Engineer: A tyrosine on one of the target's strands stands out in this site, with an arginine in a nearby loop. The target is a two-component system response regulator protein from Cytophagales, possibly a single domain of it, and the binder is a 66-residue minibinder.

The target sequence is MKEVLKDYSTKSNGNNNGKRTLQKENKLLVKDALFVRNKGNLVKVKFKDIMWMKGDGNYTTLVTRDSVYSLRNILKEFESVLPEEEFIRIHKSYIVRIEEILTINPKELTVGKDSVPVGRTYYQNLINGINKLGSGGGE

The starting binder is SNPPRDPLARYLSDETLRVPIATVREDYEEMERNAGRPPYPGFTQQIDQVRRKLEAYEAELARQQQ

Here is the predicted structure of the unmutated complex.
């Protein structure tokens, strides 16, 4: 099972064999990114560059401003590590970066140049989360 | 179900399918190489699951192109 590495300084052995010590995972500079495995390399992907992602079984497609990655990770693994203030799940299979949303309707939203579906049970929470100025105290 | 209008938009849509297609195909082909000697019970059922996933991605890509 492929895994998403977060910039934590936890068990560095067992699943990665070895030396995860050359990463400065316990430094604050790495708290704004993920490392993902792509073609034998760990690639740093900054949260601000992530546009959206789609889960499909054991795979997740990660779409960034410049690149698309296909990762052998389930979507739930990303949901557990992404900043909750910056990303929102809008469908059982999709997470999007809130700042990159351009339009929303009950069936879909646009993020960057893509249209992705909005799940029936996700729409109200999405709208409440976007209307932060009008909702000040959250009604 | 529409013809593409914006070449850039089409390119980005294609990549969101072509990249996972490549990854799933790689896994499928590796599993097929081992089909004669399944490394564990259930391996052949997993091959079927991966094949169906690859076929679904390819069908969606074909549908978006026409």
């Amino acid at each position: 099972m492929k895994e998403v590495l977060k910039d934590y300084s936890t068990k560095s052995n067992g699943n990665n064999n070895g030396k995860r010590t050359l990463q400065k995972e316990n430094k604050l500079l790495v708290k704004d990114a993920l490392f993902v495995r792509n073609k034998g390399n760990l690639v740093k992907v900054k949260f601000k560059d992530i546009m959206w992602m789609k889960g499909d079984g054991n795979y997740t497609t990660l779409v960034t401003r410049d690149s698309v990655y296909s990762l052998r990770n389930i979507l739930k693994e990303f949901e557990s590590v992404l900043p909750e203030e910056e990303f929102i799940r809008i469908h059982k299979s999709y997470i999007v970066r809130i700042e990159e949303i351009l339009t929303i309707n009950p069936k879909e939203l646009t993020v960057g140049k893509d249209s992705v579906p909005v799940g029936r049970t996700y729409y109200q929470n999405l709208i409440n989360g976007i209307n932060k100025l009008g909702s000040g105290g959250g009604e | 179900s529409n013809p593409p209008r914006d070449p850039l938009a089409r390119y980005l849509s294609d990549e969101t399918l072509r990249v996972p297609i490549a990854t799933v195909r790689e896994d499928y082909e590796e599993m097929e190489r081992n089909a004669g000697r399944p490394p564990y019970p259930g391996f052949t059922q997993q091959i079927d699951q991966v094949r169906r996933k690859l076929e679904a991605y390819e069908a969606e890509l074909a549908r978006q192109q026409q």

Analyst: All structures and binding changes here are computed, not measured. That tyrosine is Y59 and the arginine R72. The binder's first helix crosses the target's strands to reach both, while its second helix meets target D56. Each mutant is compared with the template, the best design so far.

Engineer: How's binding affected by A9L, in the binder's loop?

Analyst: Positively, the prediction says, so it enters the template. Alanine has no steady contact and leucine only grazes target K54, but the pose shifts. Binder L8 gains target H91 and a backbone hydrogen bond to Y94, and binder Y11 reaches target V116, while binder E15 and T16 lose some packing. The benefit may be indirect.

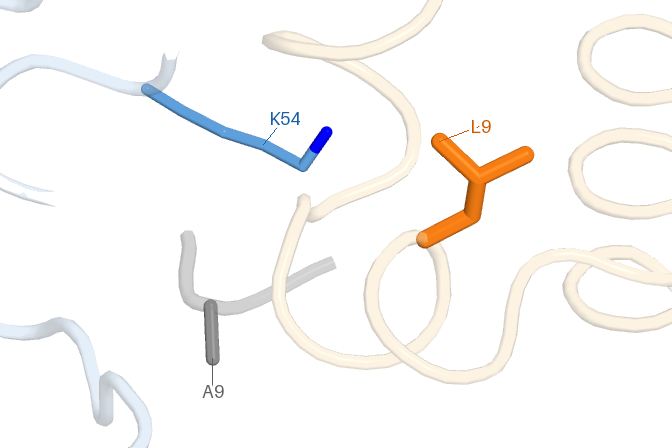
A9L near target K54, with the old binder laid onto the new pose, the old side chain gray, the new one orange and target residues blue. These views use one predicted model apiece and draw its polar contacts as dashes; a bond that most other predictions lack is treated as absent in the text.

Engineer: Tell me whether the mutant with L9F, L12F and T23M gains or loses affinity.

Analyst: It loses predicted affinity. The pose moves: F9 has no steady partner, and loop position 12 trades target W52 and K54 for T61 and V68. In the first helix, M23 touches more of the target but cannot make threonine's hydrogen bond to target S70. No single substitution can be blamed.

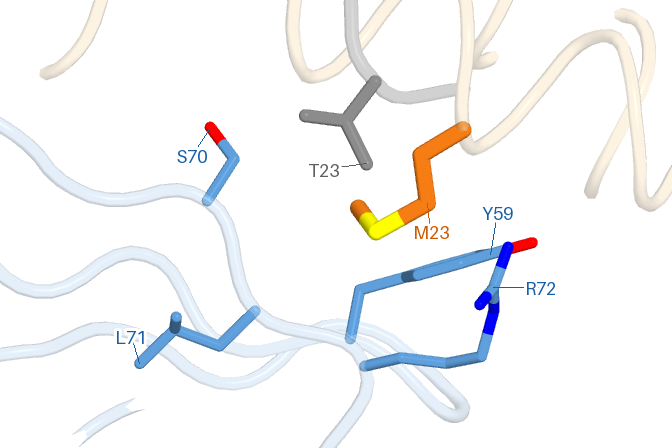
T23M beside target Y59, S70, L71 and R72.

Engineer: How do L9F, T23N and D27E together change affinity?

Analyst: They probably lower it sharply. No reliable pose emerges, so the new contacts are unknown. In the template, binder T23 hydrogen-bonds to target S70, and binder D27 engages target Y59 and R72. Disturbing both could be costly, though L9F may contribute.

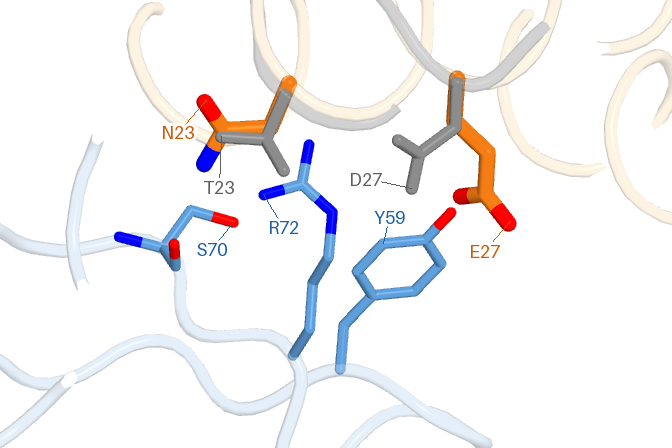
T23N and D27E laid onto the earlier pose, near target Y59, S70 and R72.

Engineer: What does T16I, in the first helix, do to binding?

Analyst: It is predicted to weaken greatly, with no dependable pose. Threonine only brushes target T61, V63 and V68. Perhaps the larger isoleucine lacks room, or the hydroxyl matters, but such light contacts don't settle it.

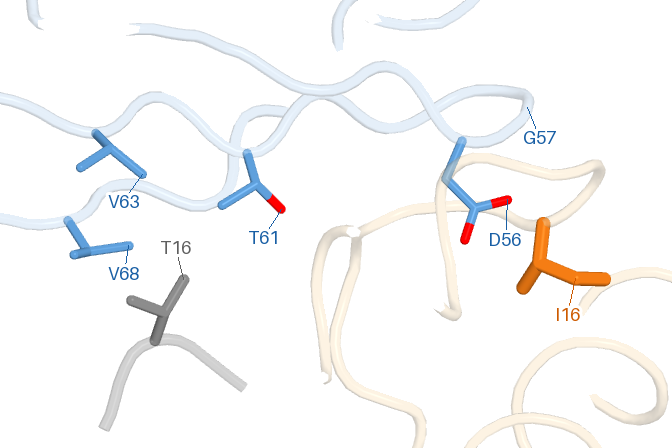
T16I laid onto the earlier pose, near target T61, V63 and V68.

Engineer: Does the V24M mutant gain or lose affinity?

Analyst: It gains predicted affinity and becomes the template. Both side chains rest against target Y59 from the first helix, and the longer, flexible methionine may fit the aromatic ring better. Elsewhere, binder Y11 picks up target E108, while binder K53 leaves Y59.

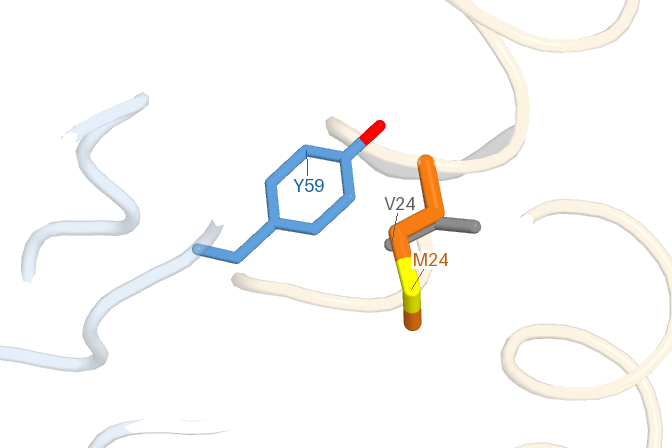
V24M against target Y59.

Engineer: How does combining R10K, E15N and Y57V change affinity?

Analyst: It probably lowers it a great deal, and the pose becomes uncertain. Binder R10 has no steady contact and E15 only skims target K113. Binder Y57, in the second helix, donates a hydrogen bond to target D56, which valine cannot. That is a plausible cause, though not an isolated one.

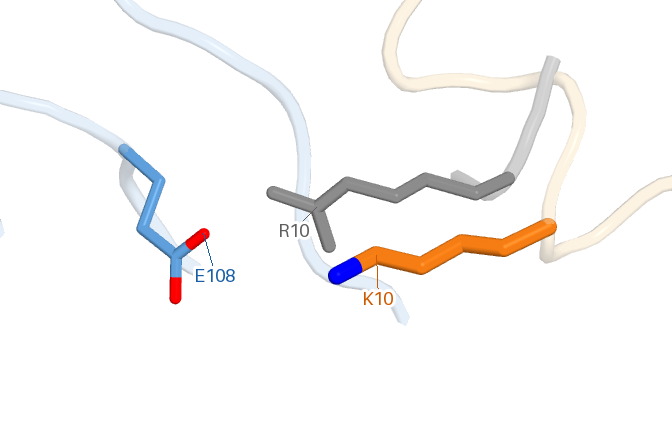
R10K laid onto the earlier pose, near target E108.

Engineer: How's binding affected by D27S alone?

Analyst: Very negatively, in the model. Serine keeps the hydrogen bond to target Y59 but loses the packing there and the salt bridge to target R72. Binder E26 loses its bridge to R72 too. The hydrogen bond alone seems insufficient.

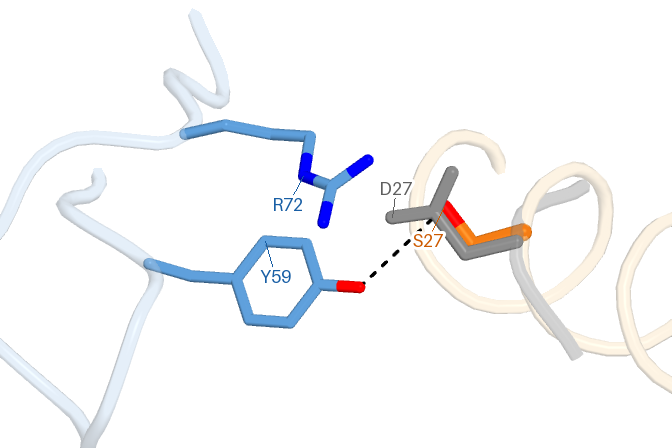
D27S with target Y59 and R72.

Engineer: Tell me whether affinity rises or falls with L8D, Q45E and K53R.

Analyst: It is predicted to rise, and all three join the template. Loop position 8 gives up its packing and backbone hydrogen bond for glancing contact with target K54 and Y94. Position 45, in the second helix, has no steady contact either way. R53 keeps the salt bridge to target D56, though near the like charge of K54. These contacts don't explain the gain.

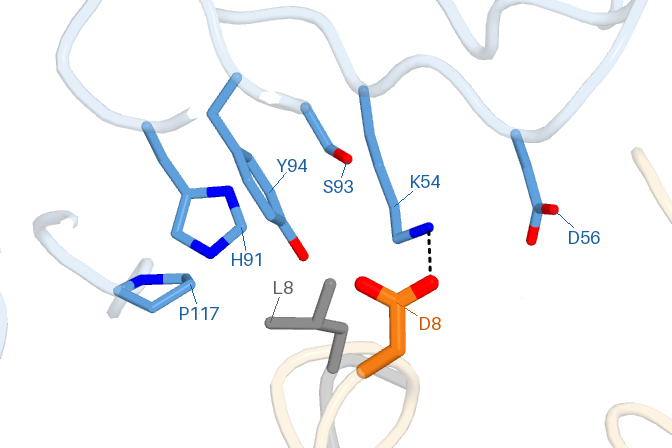
L8D near target K54, H91, Y94 and P117.

Engineer: How does D27Q change affinity?

Analyst: It probably lowers it steeply. Like serine, glutamine hydrogen-bonds to target Y59, but the packing and the salt bridges from binder positions 26 and 27 to target R72 disappear. A neutral amide apparently cannot replace this aspartate.

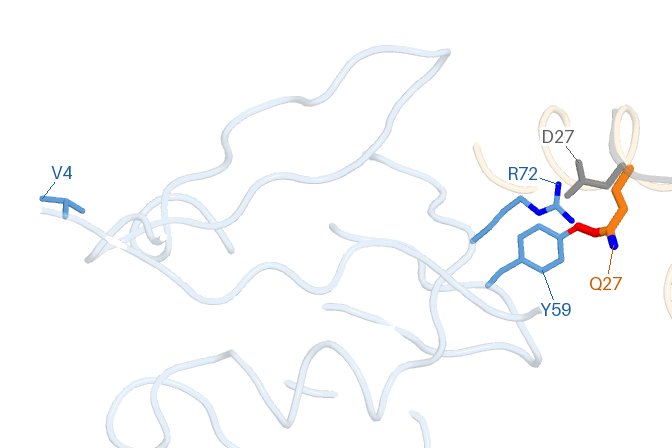
D27Q with target Y59 and R72.

Engineer: What does E30T do to binding?

Analyst: Little, as modelled, so the template stays. Neither side chain at this position in the first helix contacts the target steadily.

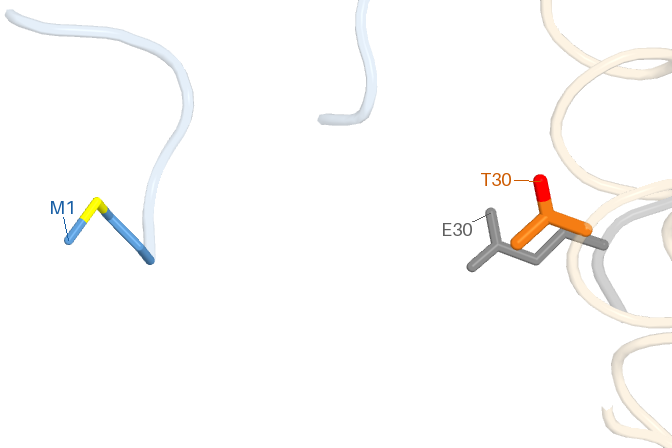
E30T with target M1.

Engineer: Does the mutant with Y11M, V19H and M31L gain or lose affinity?

Analyst: It is expected to lose affinity. M11 keeps the loop's packing against target E108, S115, V116 and P117, but not the hydrogen bond to E108. H19 hydrogen-bonds to the backbone of target V68 while leaving Y69 and S70, and binder P20 and T23 lose some packing. Position 31 has no steady contact. The cost can't be apportioned.

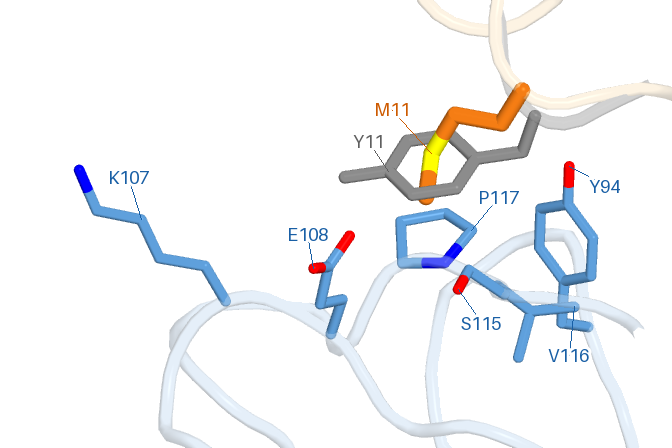
Y11M beside target E108, S115, V116 and P117.

Engineer: How does D8Q change affinity?

Analyst: It probably leaves it about unchanged. Glutamine brushes target K54 and Y94, as aspartate does, plus H91. The negative charge here looks dispensable.

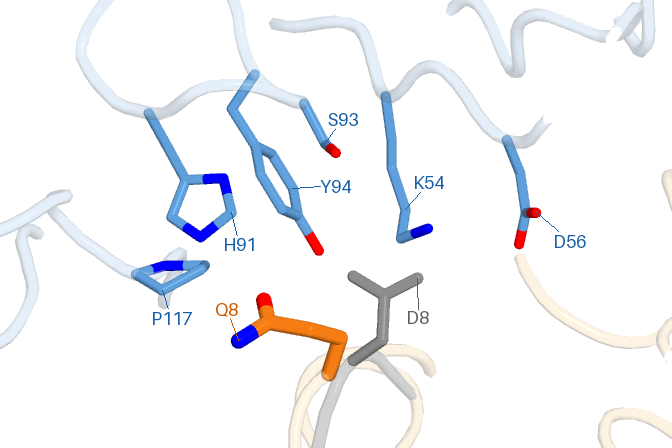
D8Q near target K54, H91 and Y94.

Engineer: How's binding affected by E15W, in the first helix?

Analyst: It isn't, really, by prediction. Tryptophan leans on target V68 as glutamate does, and the large ring finds no additional partner.

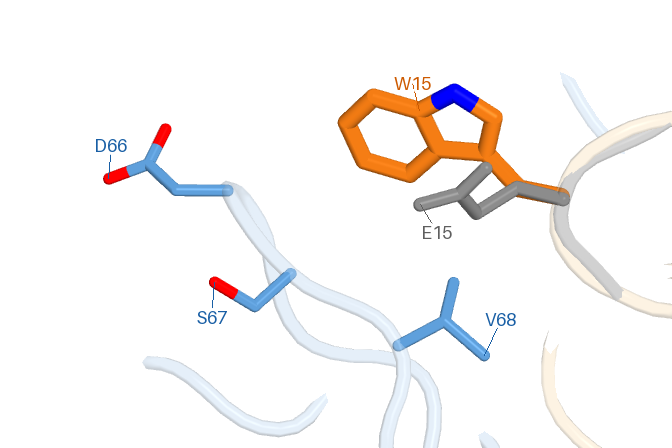
E15W near target D66, S67 and V68.

Engineer: Tell me whether the R53D mutant gains or loses affinity.

Analyst: It loses a lot of predicted affinity. The salt bridge to target D56 goes, and aspartate hardly reaches that residue, whose charge likely repels it. Binder T16 and P20 also lose packing with target V68 and T61.

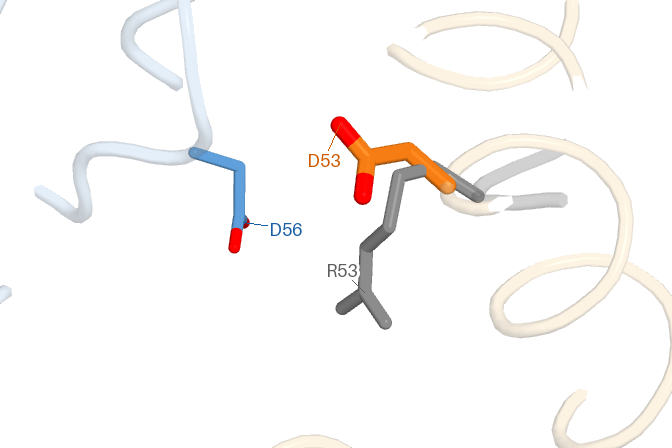
R53D with target D56.

Engineer: How does E15M change affinity?

Analyst: Probably very little. Methionine keeps the same contact with target V68, so removing the charge seems neither to help nor to hurt.

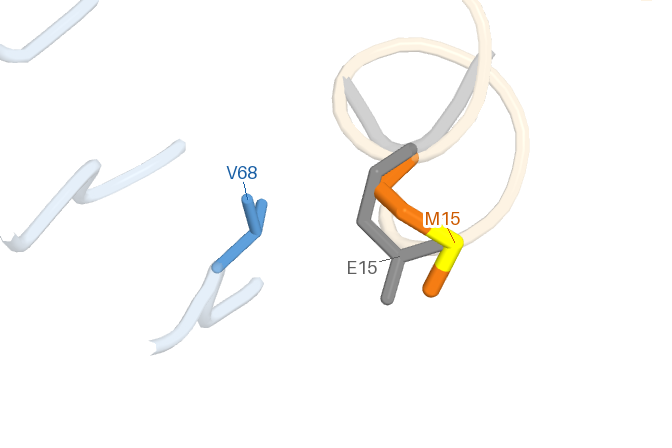
E15M beside target V68.

Engineer: What do Y11M, E15L and D27E together do to binding?

Analyst: They weaken predicted binding severely. M11 loses target E108 altogether, while L15 still touches target V68. E27 keeps aspartate's contacts with target Y59 and R72, yet binder E26 loses its bridge to R72. The longer acid may upset that shared arrangement, but Y11M could also be responsible.

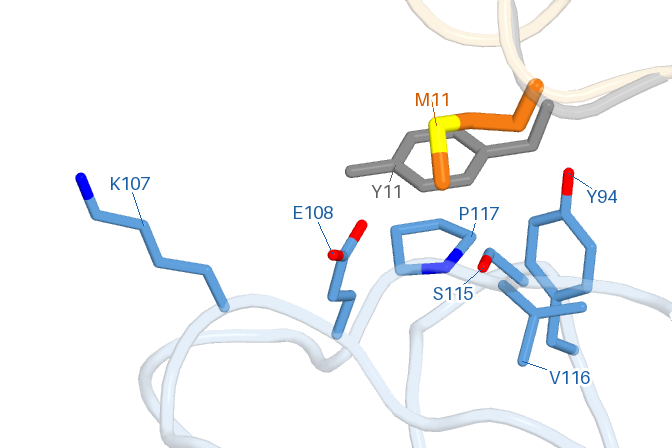
Y11M with target E108, S115, V116 and P117.

Engineer: Does V19R, in the first helix, gain or lose affinity?

Analyst: Neither; computed affinity is about the same. Arginine keeps target V68 but drops Y69 and S70. Binder T23 loses packing with target S70, while binder T16 gains target T61. Valine's broader contact appears optional.

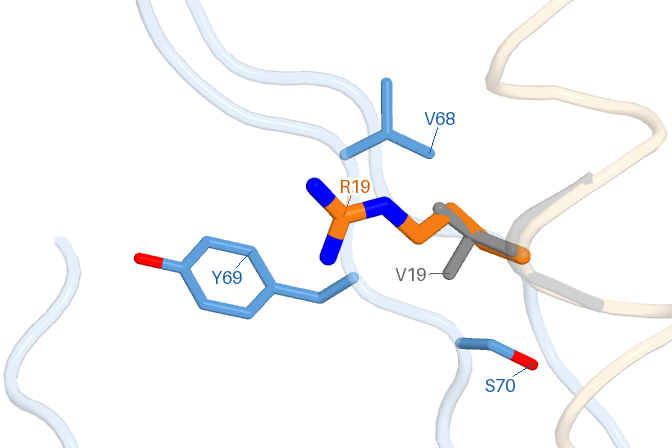
V19R beside target V68, Y69 and S70.

Engineer: How does Y57E change affinity?

Analyst: It probably lowers it drastically. Tyrosine lies against target D56 and hydrogen-bonds to it. Glutamate does neither and brings a like charge close. Binder R53 gains packing with D56, apparently too little to compensate.

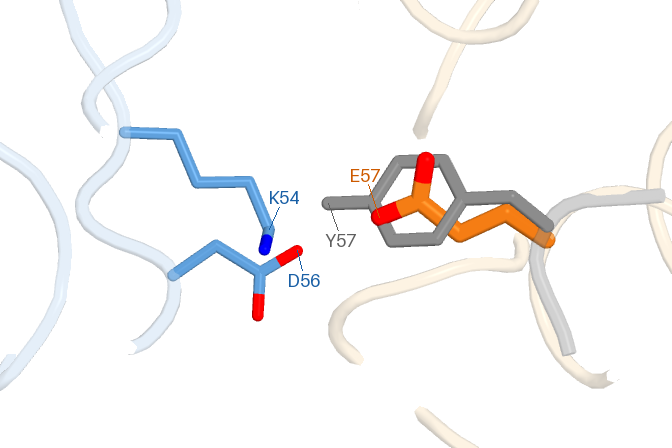
Y57E near target K54 and D56.

Engineer: How's binding affected by E15S?

Analyst: Hardly at all, in the prediction. Even small serine touches target V68, so this position seems indifferent to size.

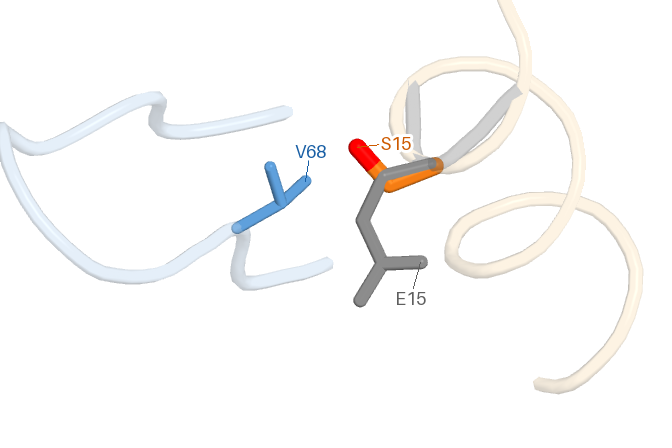
E15S beside target V68.

Engineer: Which design comes out best overall?

Analyst: The template carrying L8D, A9L, V24M, Q45E and K53R. It has a confidently modelled interface and far better predicted binding than the start.

Its sequence is SNPPRDPDLRYLSDETLRVPIATMREDYEEMERNAGRPPYPGFTEQIDQVRRRLEAYEAELARQQQ

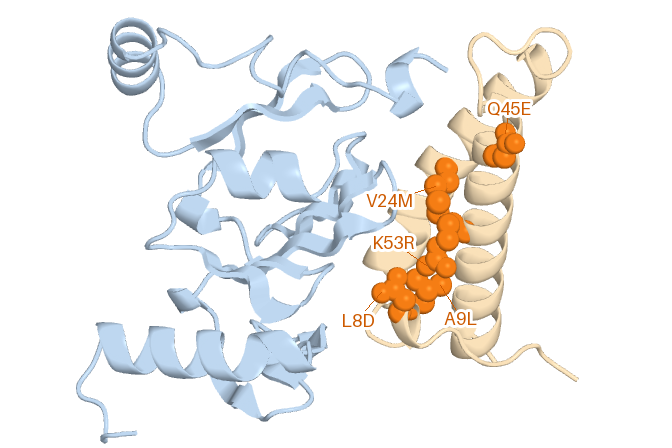
The final complex, with the target pale blue, the binder pale orange and side chains that differ from the start as orange spheres.

Engineer: What does this target want from a binder?

Analyst: The predictions favor aspartate at binder position 27, engaging target Y59 and R72, with binder E26 sharing the arginine. They favor methionine at 24 against Y59. At target D56, they favor a positive side chain at binder 53 and a hydrogen-bonding tyrosine at 57.

Binder T16 is best retained. So, more tentatively, are Y11 and T23, which hydrogen-bond to target E108 and S70, and L12, which rests against target W52 and K54; these three change only in combinations. Leucine at 9 seems to help indirectly, and binder positions 8, 15, 19 and 30 tolerate the single substitutions tried.

The predictions argue against neutral residues at 27, isoleucine at 16, and acids at 53 or 57, where they face target D56.